Editing an antibody Fv against a DUF47 family protein from Ignisphaera aggregans

Target, the DUF47 family protein: MNRTNIVQMLEDTVYKHSRYVERCKIALKRVSQGKKLDKLNEGLSNLAKLSKRLEEILRFISDSLSSKNLSIEEIESIATITFYIYEVSVEEERVIWLKYAKEFSNEQQIEDVNAHLMRLEHLKNVAKEVLDNVEKCSTFLFR

Starting Fv, numbered sequentially along each chain: VH: EVQLVESGGGLVQPGGSLRLSCAASGFTFRLDAMHWVRQAPGKGLEWVASIFLNIGSTYYADSVKGRFTISADTSKNTAYLQMNSLRAEDTAVYYCARSAFGLYFDYWGQGTLVTVSS VL: DIQMTQSPSSLSASVGDRVTITCRASQSISFFLAWYQQKPGKAPKLLIYSASRLHSGVPSRFSGSRSGTDFTLTISSLQPEDFATYYCQQHRYRSWTFGQGTKVEIK

The two are predicted to dock like this:
């Protein structure tokens, strides 16, 4: 993963994730009207892939912060985007999954939702770790 | 250059309603947030409400929750604050502000005065 | 809720003075702290973000620093246009809490 591209990759992935949050919100409303589930299931699948991708990128960033190969501008950008993931992206996806679970009582679908909610907690924890590590790196950059 | 212009302030009786607007220009609605911050006469700044424009998430201070609604029309580059069940303590200058990613407020409007009085 | 406590609430100073304003967070906010300047009848303006980074166009006499949960705004040599009220704000959490303000007045 190229250092110069990591900030752009993180931002683009967050943006795509936010677009699928919006699409899933729309699709959830249409399910109660007898509309087809395939658009909702497609949206949920993409949402899960993107949140998993966010976790992968953030884990790479967390490792890269310890090497001090990032500029002050890159560190500030990472902190900014990671704040958005921590405070907005995770919670919005959680709400989507909870609404989906409420509409279905199938045991397999509920088990899948619980597994993804756990994965979202891992994403939130990695985001917090990145935010805490950016603080440590900042002791030399913000003196 | 980012510009924010508030409108819709005025005098209203307790229990009344008012709708504020914030017209924005000079930035792309991607991962930006818009905020309302109020300042009562002679007092400090109080955050009121926020909306994340692309994702549509909204957040409210406890003091206004259930009474105020923030919204946006991205086709008009405008954020709104619908204020219902107004009280005397809602009297303030209302500023709109912008942030990238919901962080620090780098651009502010000039404010619009709301007076809630019998 | 996170609380931001500014001190002093007001101060008097002369042109050329070194001015120091402090802000304490009730819990860790990392470096996610901003400083704003507000002149009478005007909207606030961003001075400093991320505890110590100057916003575009802000004079170099302004500086910010952090020690744990204590944050400091310093004006190294006060100018006539710096008489204003200064606010800190945390932007670590979605409540966007402001300090109560510090008024800097002419001595």
């Amino acid at each position: 993963m190229n250092r110069t591209n990591i900030v752009q990759m993180l931002e683009d992935t967050v943006y795509k994730h936010s677009r699928y949050v919006e699409r899933c919100k729309i699709a959830l409303k249409r399910v109660s009207q007898g509309k087809k589930l395939d658009k909702l299931n497609e949206g949920l699948s993409n949402l899960a892939k993107l949140s998993k991708r966010l976790e992968e990128i953030l884990r790479f960033i967390s490792d890269s912060l310890s090497s001090k190969n990032l500029s002050i501008e890159e560190i500030e950008s990472i902190a900014t985007i990671t704040f958005y993931i921590y405070e907005v992206s995770v919670e919005e996806e959680r709400v989507i999954w909870l609404k989906y679970a409420k509409e279905f009582s199938n045991e397999q679908q509920i088990e899948d939702v619980n597994a993804h909610l756990m994965r979202l907690e891992h994403l939130k924890n990695v985001a917090k770790e990145v935010l805490d590590n950016v603080e440590k790196c900042s002791t030399f950059l913000f003196r | 250059e980012v510009q924010l212009v508030e409108s819709g302030g005025g005098l209203v009786q307790p229990g009344g309603s008012l709708r504020l607007s914030c017209a924005a220009s000079g930035f792309t609605f991607r991962l930006d947030a818009m905020h309302w911050v109020r300042q009562a006469p002679g007092k400090g700044l109080e955050w009121v409400a926020s909306i994340f424009l692309n994702i549509g998430s909204t957040y409210y201070a406890d003091s206004v929750k259930g009474r105020f609604t923030i919204s946006a029309d991205t086709s008009k580059n405008t954020a709104y604050l619908q204020m219902n069940s107004l009280r005397a303590e809602d009297t303030a200058v209302y500023y709109c502000a912008r942030s990238a990613f919901g962080l620090y407020f780098d651009y502010w409007g000039q404010g619009t005065l709301v007076t809630v009085s019998s | 809720d996170i609380q931001m406590t500014q001190s002093p609430s007001s101060l008097s100073a002369s042109v050329g003075d070194r001015v120091t304003i402090t802000c304490r967070a009730s819990q860790s906010i990392s470096f996610f702290l901003a400083w704003y300047q507000q002149k009478p009848g005007k909207a606030p303006k961003l001075l400093i973000y991320s505890a110590s980074r100057l916003h575009s166009g802000v004079p170099s006499r302004f500086s910010g620093s952090r020690s744990g949960t204590d944050f400091t705004l310093t004006i190294s040599s006060l100018q006539p246009e710096d008489f204003a009220t200064y606010y800190c704000q945390q932007h670590r959490y979605r409540s966007w809490t402001f300090g109560q303000g510090t008024k800097v007045e002419i001595k």

All structures and outcomes here came from comparing computed predictions, and none was measured.

Predicted binding by the heavy-chain Leu31Pro variant trailed far behind that of the running best, at this point the starting design. In CDR-H1, the leucine had rested against target Val14, Tyr15 and Tyr84. The variant could not be placed reliably on the target, so there were no new contacts to inspect. Proline has less reach and restricts the backbone, and either could have upset this hydrophobic contact.

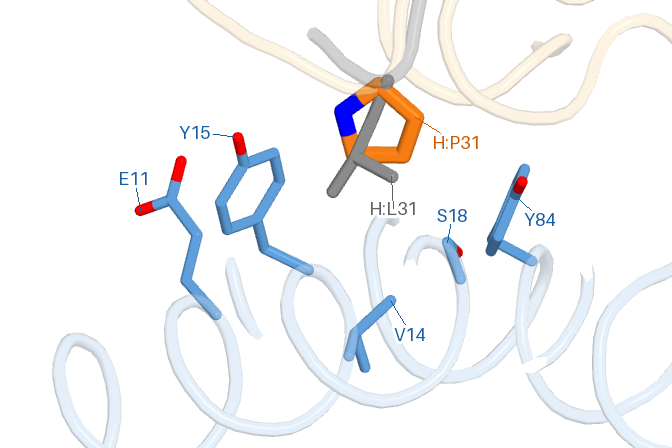
Heavy-chain Leu31Pro, with the old side chain gray, the new one orange, and target residues including Val14, Tyr15 and Tyr84 blue. These views use one predicted model apiece and draw its polar contacts as dashes; the description keeps to bonds found in a majority of the models.

Should light-chain Arg53Ser be made, the prediction ran, recognition of the target would deteriorate sharply. This CDR-L2 arginine had formed a salt bridge with target Glu76 and leaned on Phe142. With serine, no dependable binding arrangement emerged, plausibly because a short, neutral side chain could supply neither the charge nor the reach.

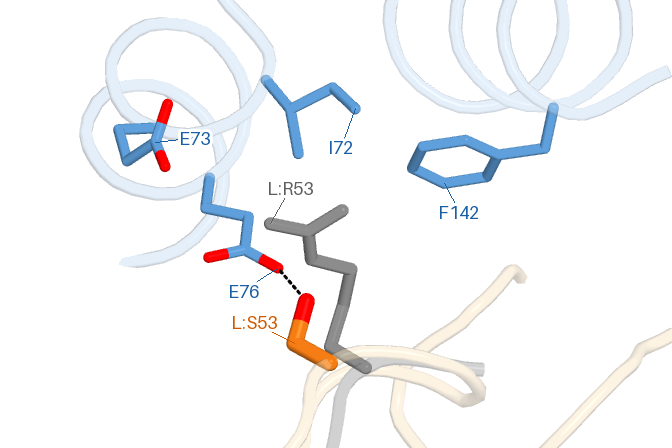
Light-chain Arg53Ser beside target Ile72, Glu73, Glu76 and Phe142.

With light-chain Tyr49Phe, the modelled association seemed to hold. The framework tyrosine had only grazed target Glu76, whereas phenylalanine sat against it more fully. The hydroxyl appeared dispensable, but removing it brought no clear gain, and the edit was not kept.

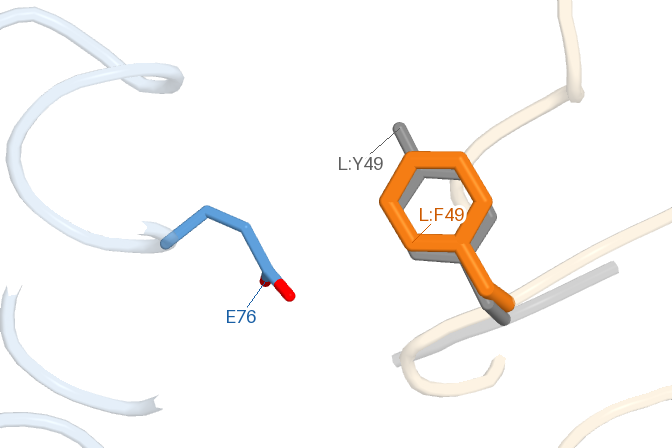
Light-chain Tyr49Phe next to target Glu76.

The heavy-chain Phe52Met variant was classed as neutral for predicted affinity. The CDR-H2 phenylalanine had contacted target Tyr84 and Val88. Methionine retained only Val88, and nearby heavy-chain Asn54 lost its contact with target Tyr15. An aromatic ring therefore seemed unnecessary here, though the starting design remained the running best.

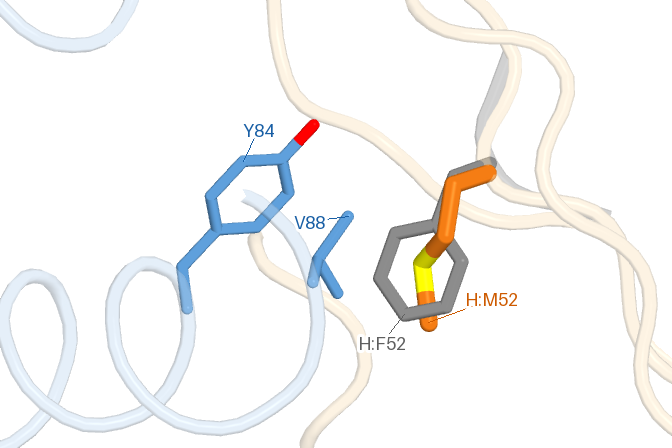
Heavy-chain Phe52Met with target Tyr84 and Val88.

Checked in silico, heavy-chain Phe52Leu/light-chain Arg53Tyr looked like a downgrade. Leucine, like methionine, kept target Val88 and let go of Tyr84. The new tyrosine lay against target Ser138, giving up the Glu76 salt bridge and the Phe142 contact. CDR-H2 also loosened: heavy-chain Ile55 lost target Lys25 and Val88, and heavy-chain Ser57 stopped pressing on target Glu92. The earlier serine result made losing the arginine a reasonable suspect, but these edits were not separated, and both were dropped.

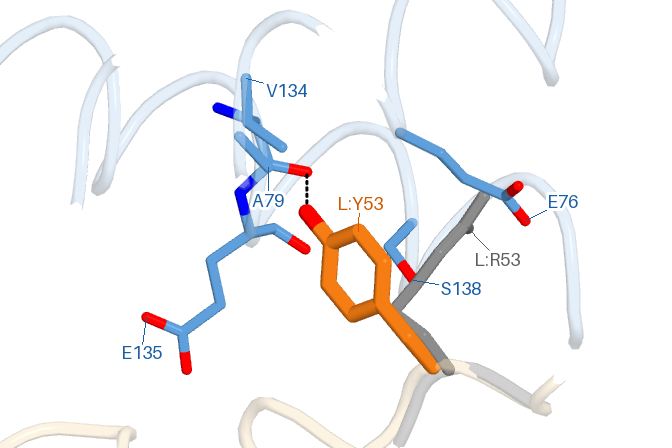
Light-chain Arg53Tyr, with the old binder laid onto the new pose, near target Glu76, Glu135 and Ser138.

In the variant combining heavy-chain Phe52Leu/Ser57Ile/Tyr59Asn with light-chain Arg53Val, the predicted hold on the target was far weaker. No trustworthy complex was obtained. Beyond changing the contact with target Tyr84 and Val88, the edits removed the serine hydroxyl that bonded to target Glu92 and the positive charge that paired with Glu76. Heavy-chain Tyr59 had merely brushed the target. Losing those polar partners may have mattered, but no single edit could be blamed, and none was kept.

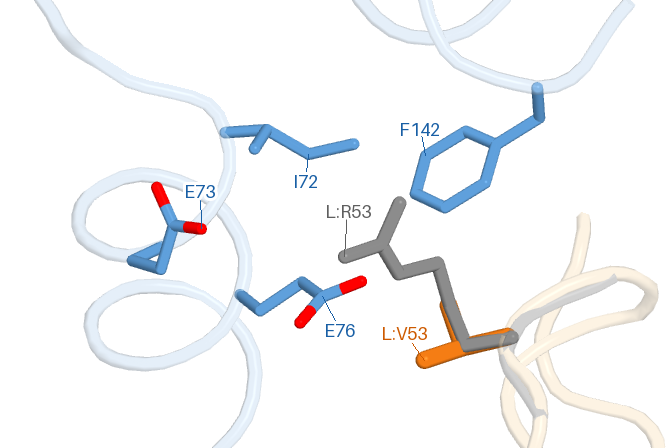
Light-chain Arg53Val, with the variant laid onto the earlier pose, near target Ile72, Glu76 and Phe142.

Computed binding by the heavy-chain Phe101Arg/light-chain Phe31Met variant surpassed that of the running best. In CDR-H3, phenylalanine had lain against target Glu11, Thr80, Ile81 and Tyr84. Arginine gave up Tyr84 but kept Thr80 and Ile81, adding a salt bridge to Glu11 and a hydrogen bond to Thr80. This suggested a site suited to a long side chain with a polar tip. In CDR-L1, methionine kept target Val134 and exchanged Glu135, Ser138 and Phe142 for Leu141. Other contacts shifted too: heavy-chain Arg30 lost its own bridge to target Glu11, while heavy-chain Asn54 gained a hydrogen bond to target Tyr84 and light-chain Ser52 bonded to the Leu141 backbone. Both edits were carried forward, with their separate contributions unknown.

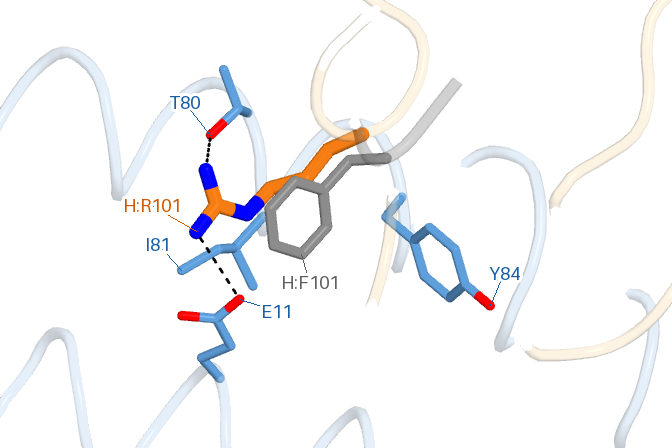
Heavy-chain Phe101Arg among target Glu11, Thr80, Ile81 and Tyr84.

Were heavy-chain Ile55Thr added, recognition was expected to deteriorate. This CDR-H2 isoleucine had nestled among target Ser18, Val21, Val88 and Glu92. Threonine gained a hydrogen bond to Glu92 and a backbone hydrogen bond to target Lys25, but lost the valines, and light-chain contacts with target Leu141 also disappeared. The polar bonds apparently did not repay the lost hydrophobic contact, so isoleucine stayed.

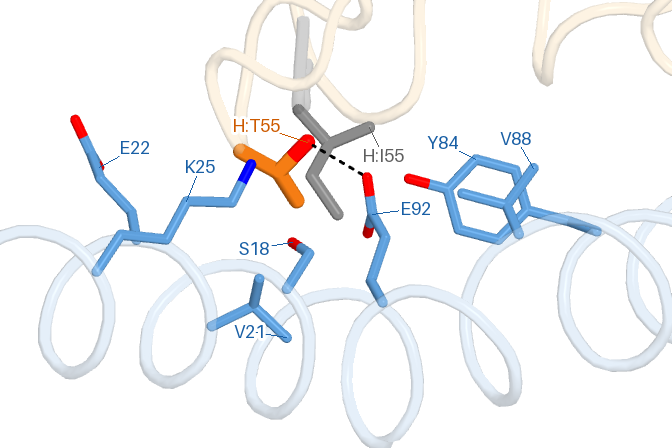
Heavy-chain Ile55Thr with target Ser18, Val21, Lys25, Val88 and Glu92.

With heavy-chain Asp32Ser, the modelled association seemed to deteriorate severely, and the Fv had no reliable position on the target. The contacts did not explain this, because the CDR-H1 aspartate had made no consistent contact with the target. It may have supported loop shape from within the antibody, and it was retained.

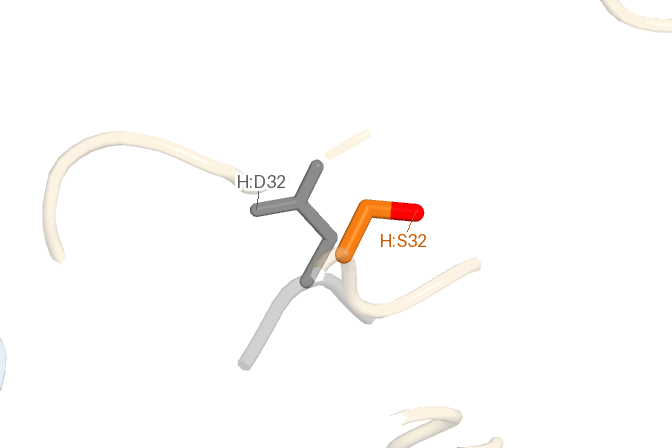
Heavy-chain Asp32Ser, with the variant laid onto the earlier pose and no target residue close enough to draw.

The light-chain Met31Trp variant was classed as affinity-reducing in the prediction. Tryptophan kept target Val134 and reached Ala79, Glu135 and Ser138, but left Leu141, as did light-chain Ser52 and Arg53. The hydrogen bond from heavy-chain Asn54 to target Tyr84 went too. The bulky ring may have won its local contacts by shifting the rest of the Fv, and methionine stayed.

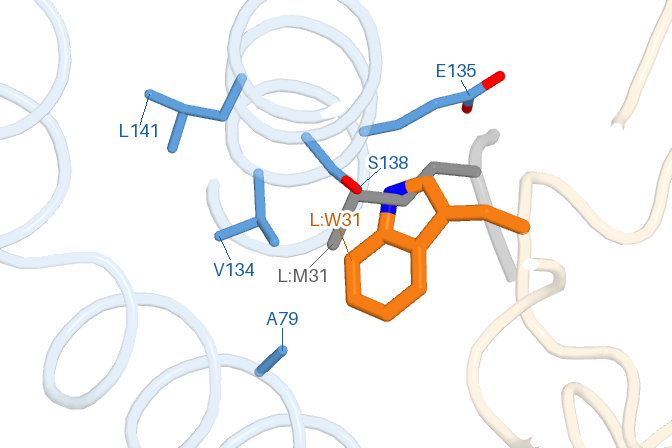
Light-chain Met31Trp beside target Ala79, Val134, Glu135, Ser138 and Leu141.

On a computed check, heavy-chain Gly102Ser/light-chain Ser30Tyr looked like a step down. The CDR-H3 glycine had skimmed target Phe83, while its replacement found no lasting contact. In CDR-L1, tyrosine turned a marginal contact into a hydrogen bond with target Asp132 and packing against Glu135. However, light-chain Met31 came away from target Val134 and Leu141, and light-chain Ser52 lost its bond to the Leu141 backbone. Replacing glycine might have strained CDR-H3, but that was not tested alone, and the pair was dropped.

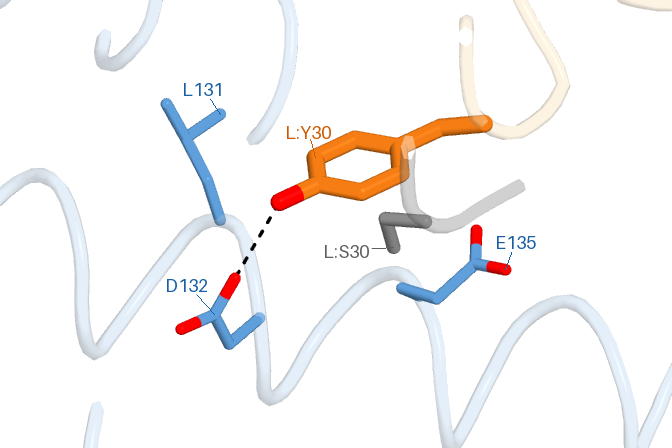
Light-chain Ser30Tyr near target Leu131, Asp132 and Glu135.

In the variant combining heavy-chain Leu31Ile/Arg101Tyr with light-chain Ser30Tyr/His91Gln, the predicted hold on the target was stronger. Heavy-chain Ile31 kept target Val14 and Tyr84 and traded Glu11 for Tyr15. Heavy-chain Tyr101 replaced the Glu11 salt bridge with a hydrogen bond, stayed against Thr80 and Ile81, and recovered Tyr84, seemingly uniting the earlier ring's packing with a polar tip. Light-chain Tyr30 again bonded to target Asp132 and also covered Leu131 and Glu135, while light-chain Gln91 in CDR-L3, like histidine, hardly reached target Phe83. All four edits were carried forward. None could be credited alone, particularly since Ser30Tyr had also appeared in a losing pair.

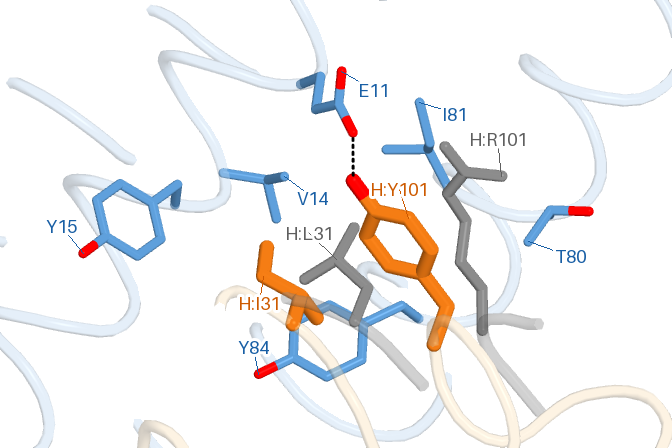
Heavy-chain Leu31Ile/Arg101Tyr with target Glu11, Val14, Tyr15, Thr80, Ile81 and Tyr84.

Predicted binding by the heavy-chain Phe52Ile variant exceeded that of the running best. Isoleucine kept target Tyr84 and lost Val88, the reverse of methionine and leucine, and light-chain Tyr30 stopped packing against target Asp132. Those losses did not explain the gain. A compact, branched side chain may have fitted better beside Tyr84, although the other replacements were tried in an earlier background. The edit was kept.

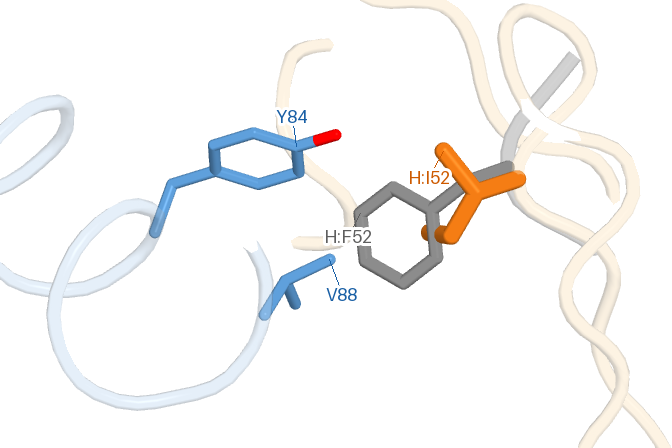
Heavy-chain Phe52Ile beside target Tyr84 and Val88.

Should heavy-chain Tyr59Val/light-chain Arg94Asn be made, the modelling indicated, recognition would continue essentially unaltered. The CDR-H2 tyrosine had lightly touched target Val88 and Glu92, and the CDR-L3 arginine had both salt-bridged target Glu87 and hydrogen-bonded to its backbone. Neither replacement engaged the target consistently. The bridge may have been expendable because light-chain Arg92 also paired with Glu87. Neither edit was adopted.

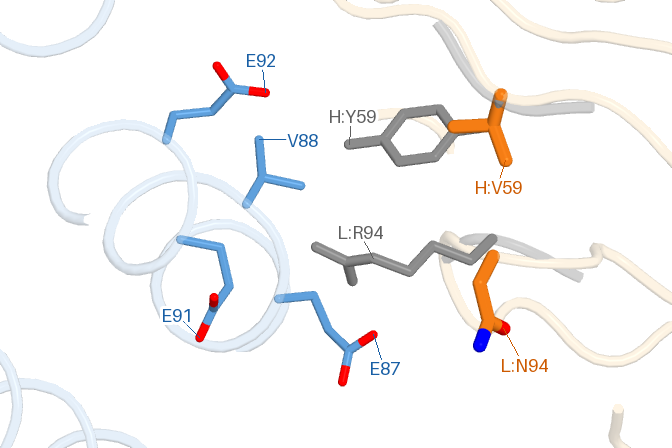
Heavy-chain Tyr59Val/light-chain Arg94Asn near target Glu87, Val88, Glu91 and Glu92.

The overall best carried heavy-chain Leu31Ile/Phe52Ile/Phe101Tyr and light-chain Ser30Tyr/Phe31Met/His91Gln, and was predicted to bind far better than the starting design.

Its sequence: VH: EVQLVESGGGLVQPGGSLRLSCAASGFTFRIDAMHWVRQAPGKGLEWVASIILNIGSTYYADSVKGRFTISADTSKNTAYLQMNSLRAEDTAVYYCARSAYGLYFDYWGQGTLVTVSS VL: DIQMTQSPSSLSASVGDRVTITCRASQSIYMFLAWYQQKPGKAPKLLIYSASRLHSGVPSRFSGSRSGTDFTLTISSLQPEDFATYYCQQQRYRSWTFGQGTKVEIK

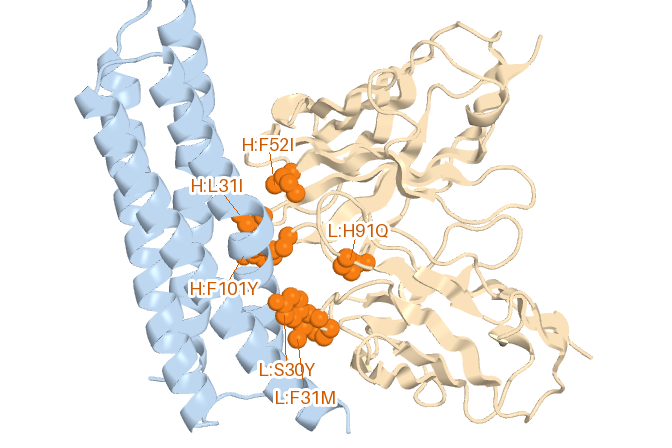
The whole final complex, with the target pale blue, the binder pale orange and side chains that differ from the start as orange spheres.

The predictions favored hydrophobic contact along the target's helices, with polar partners for the surrounding acidic residues. On the heavy chain, that meant an aliphatic residue at 31 against target Tyr15 and Tyr84, isoleucine at 52 against Tyr84, and isoleucine at 55 reaching Val21. Both improved combinations put a large, polar-tipped residue at heavy-chain 101, spanning target Thr80 and Ile81 and bonding to Glu11. On the light chain, the best design placed Tyr30, Met31 and Phe32 along target Leu131 to Glu135, with Arg66 and Arg92 pairing with target Glu135 and Glu87, respectively.

They also favored keeping light-chain Arg53, since every variant replacing it fared worse. Its salt bridge may not have been the whole reason, because in the final complex it lay against target Ile72 while light-chain Ser50 bonded to Glu76. The choices to avoid, by these predictions, were proline at heavy-chain 31, threonine at heavy-chain 55, tryptophan at light-chain 31, and serine in place of heavy-chain Asp32, which mattered even without a steady contact of its own.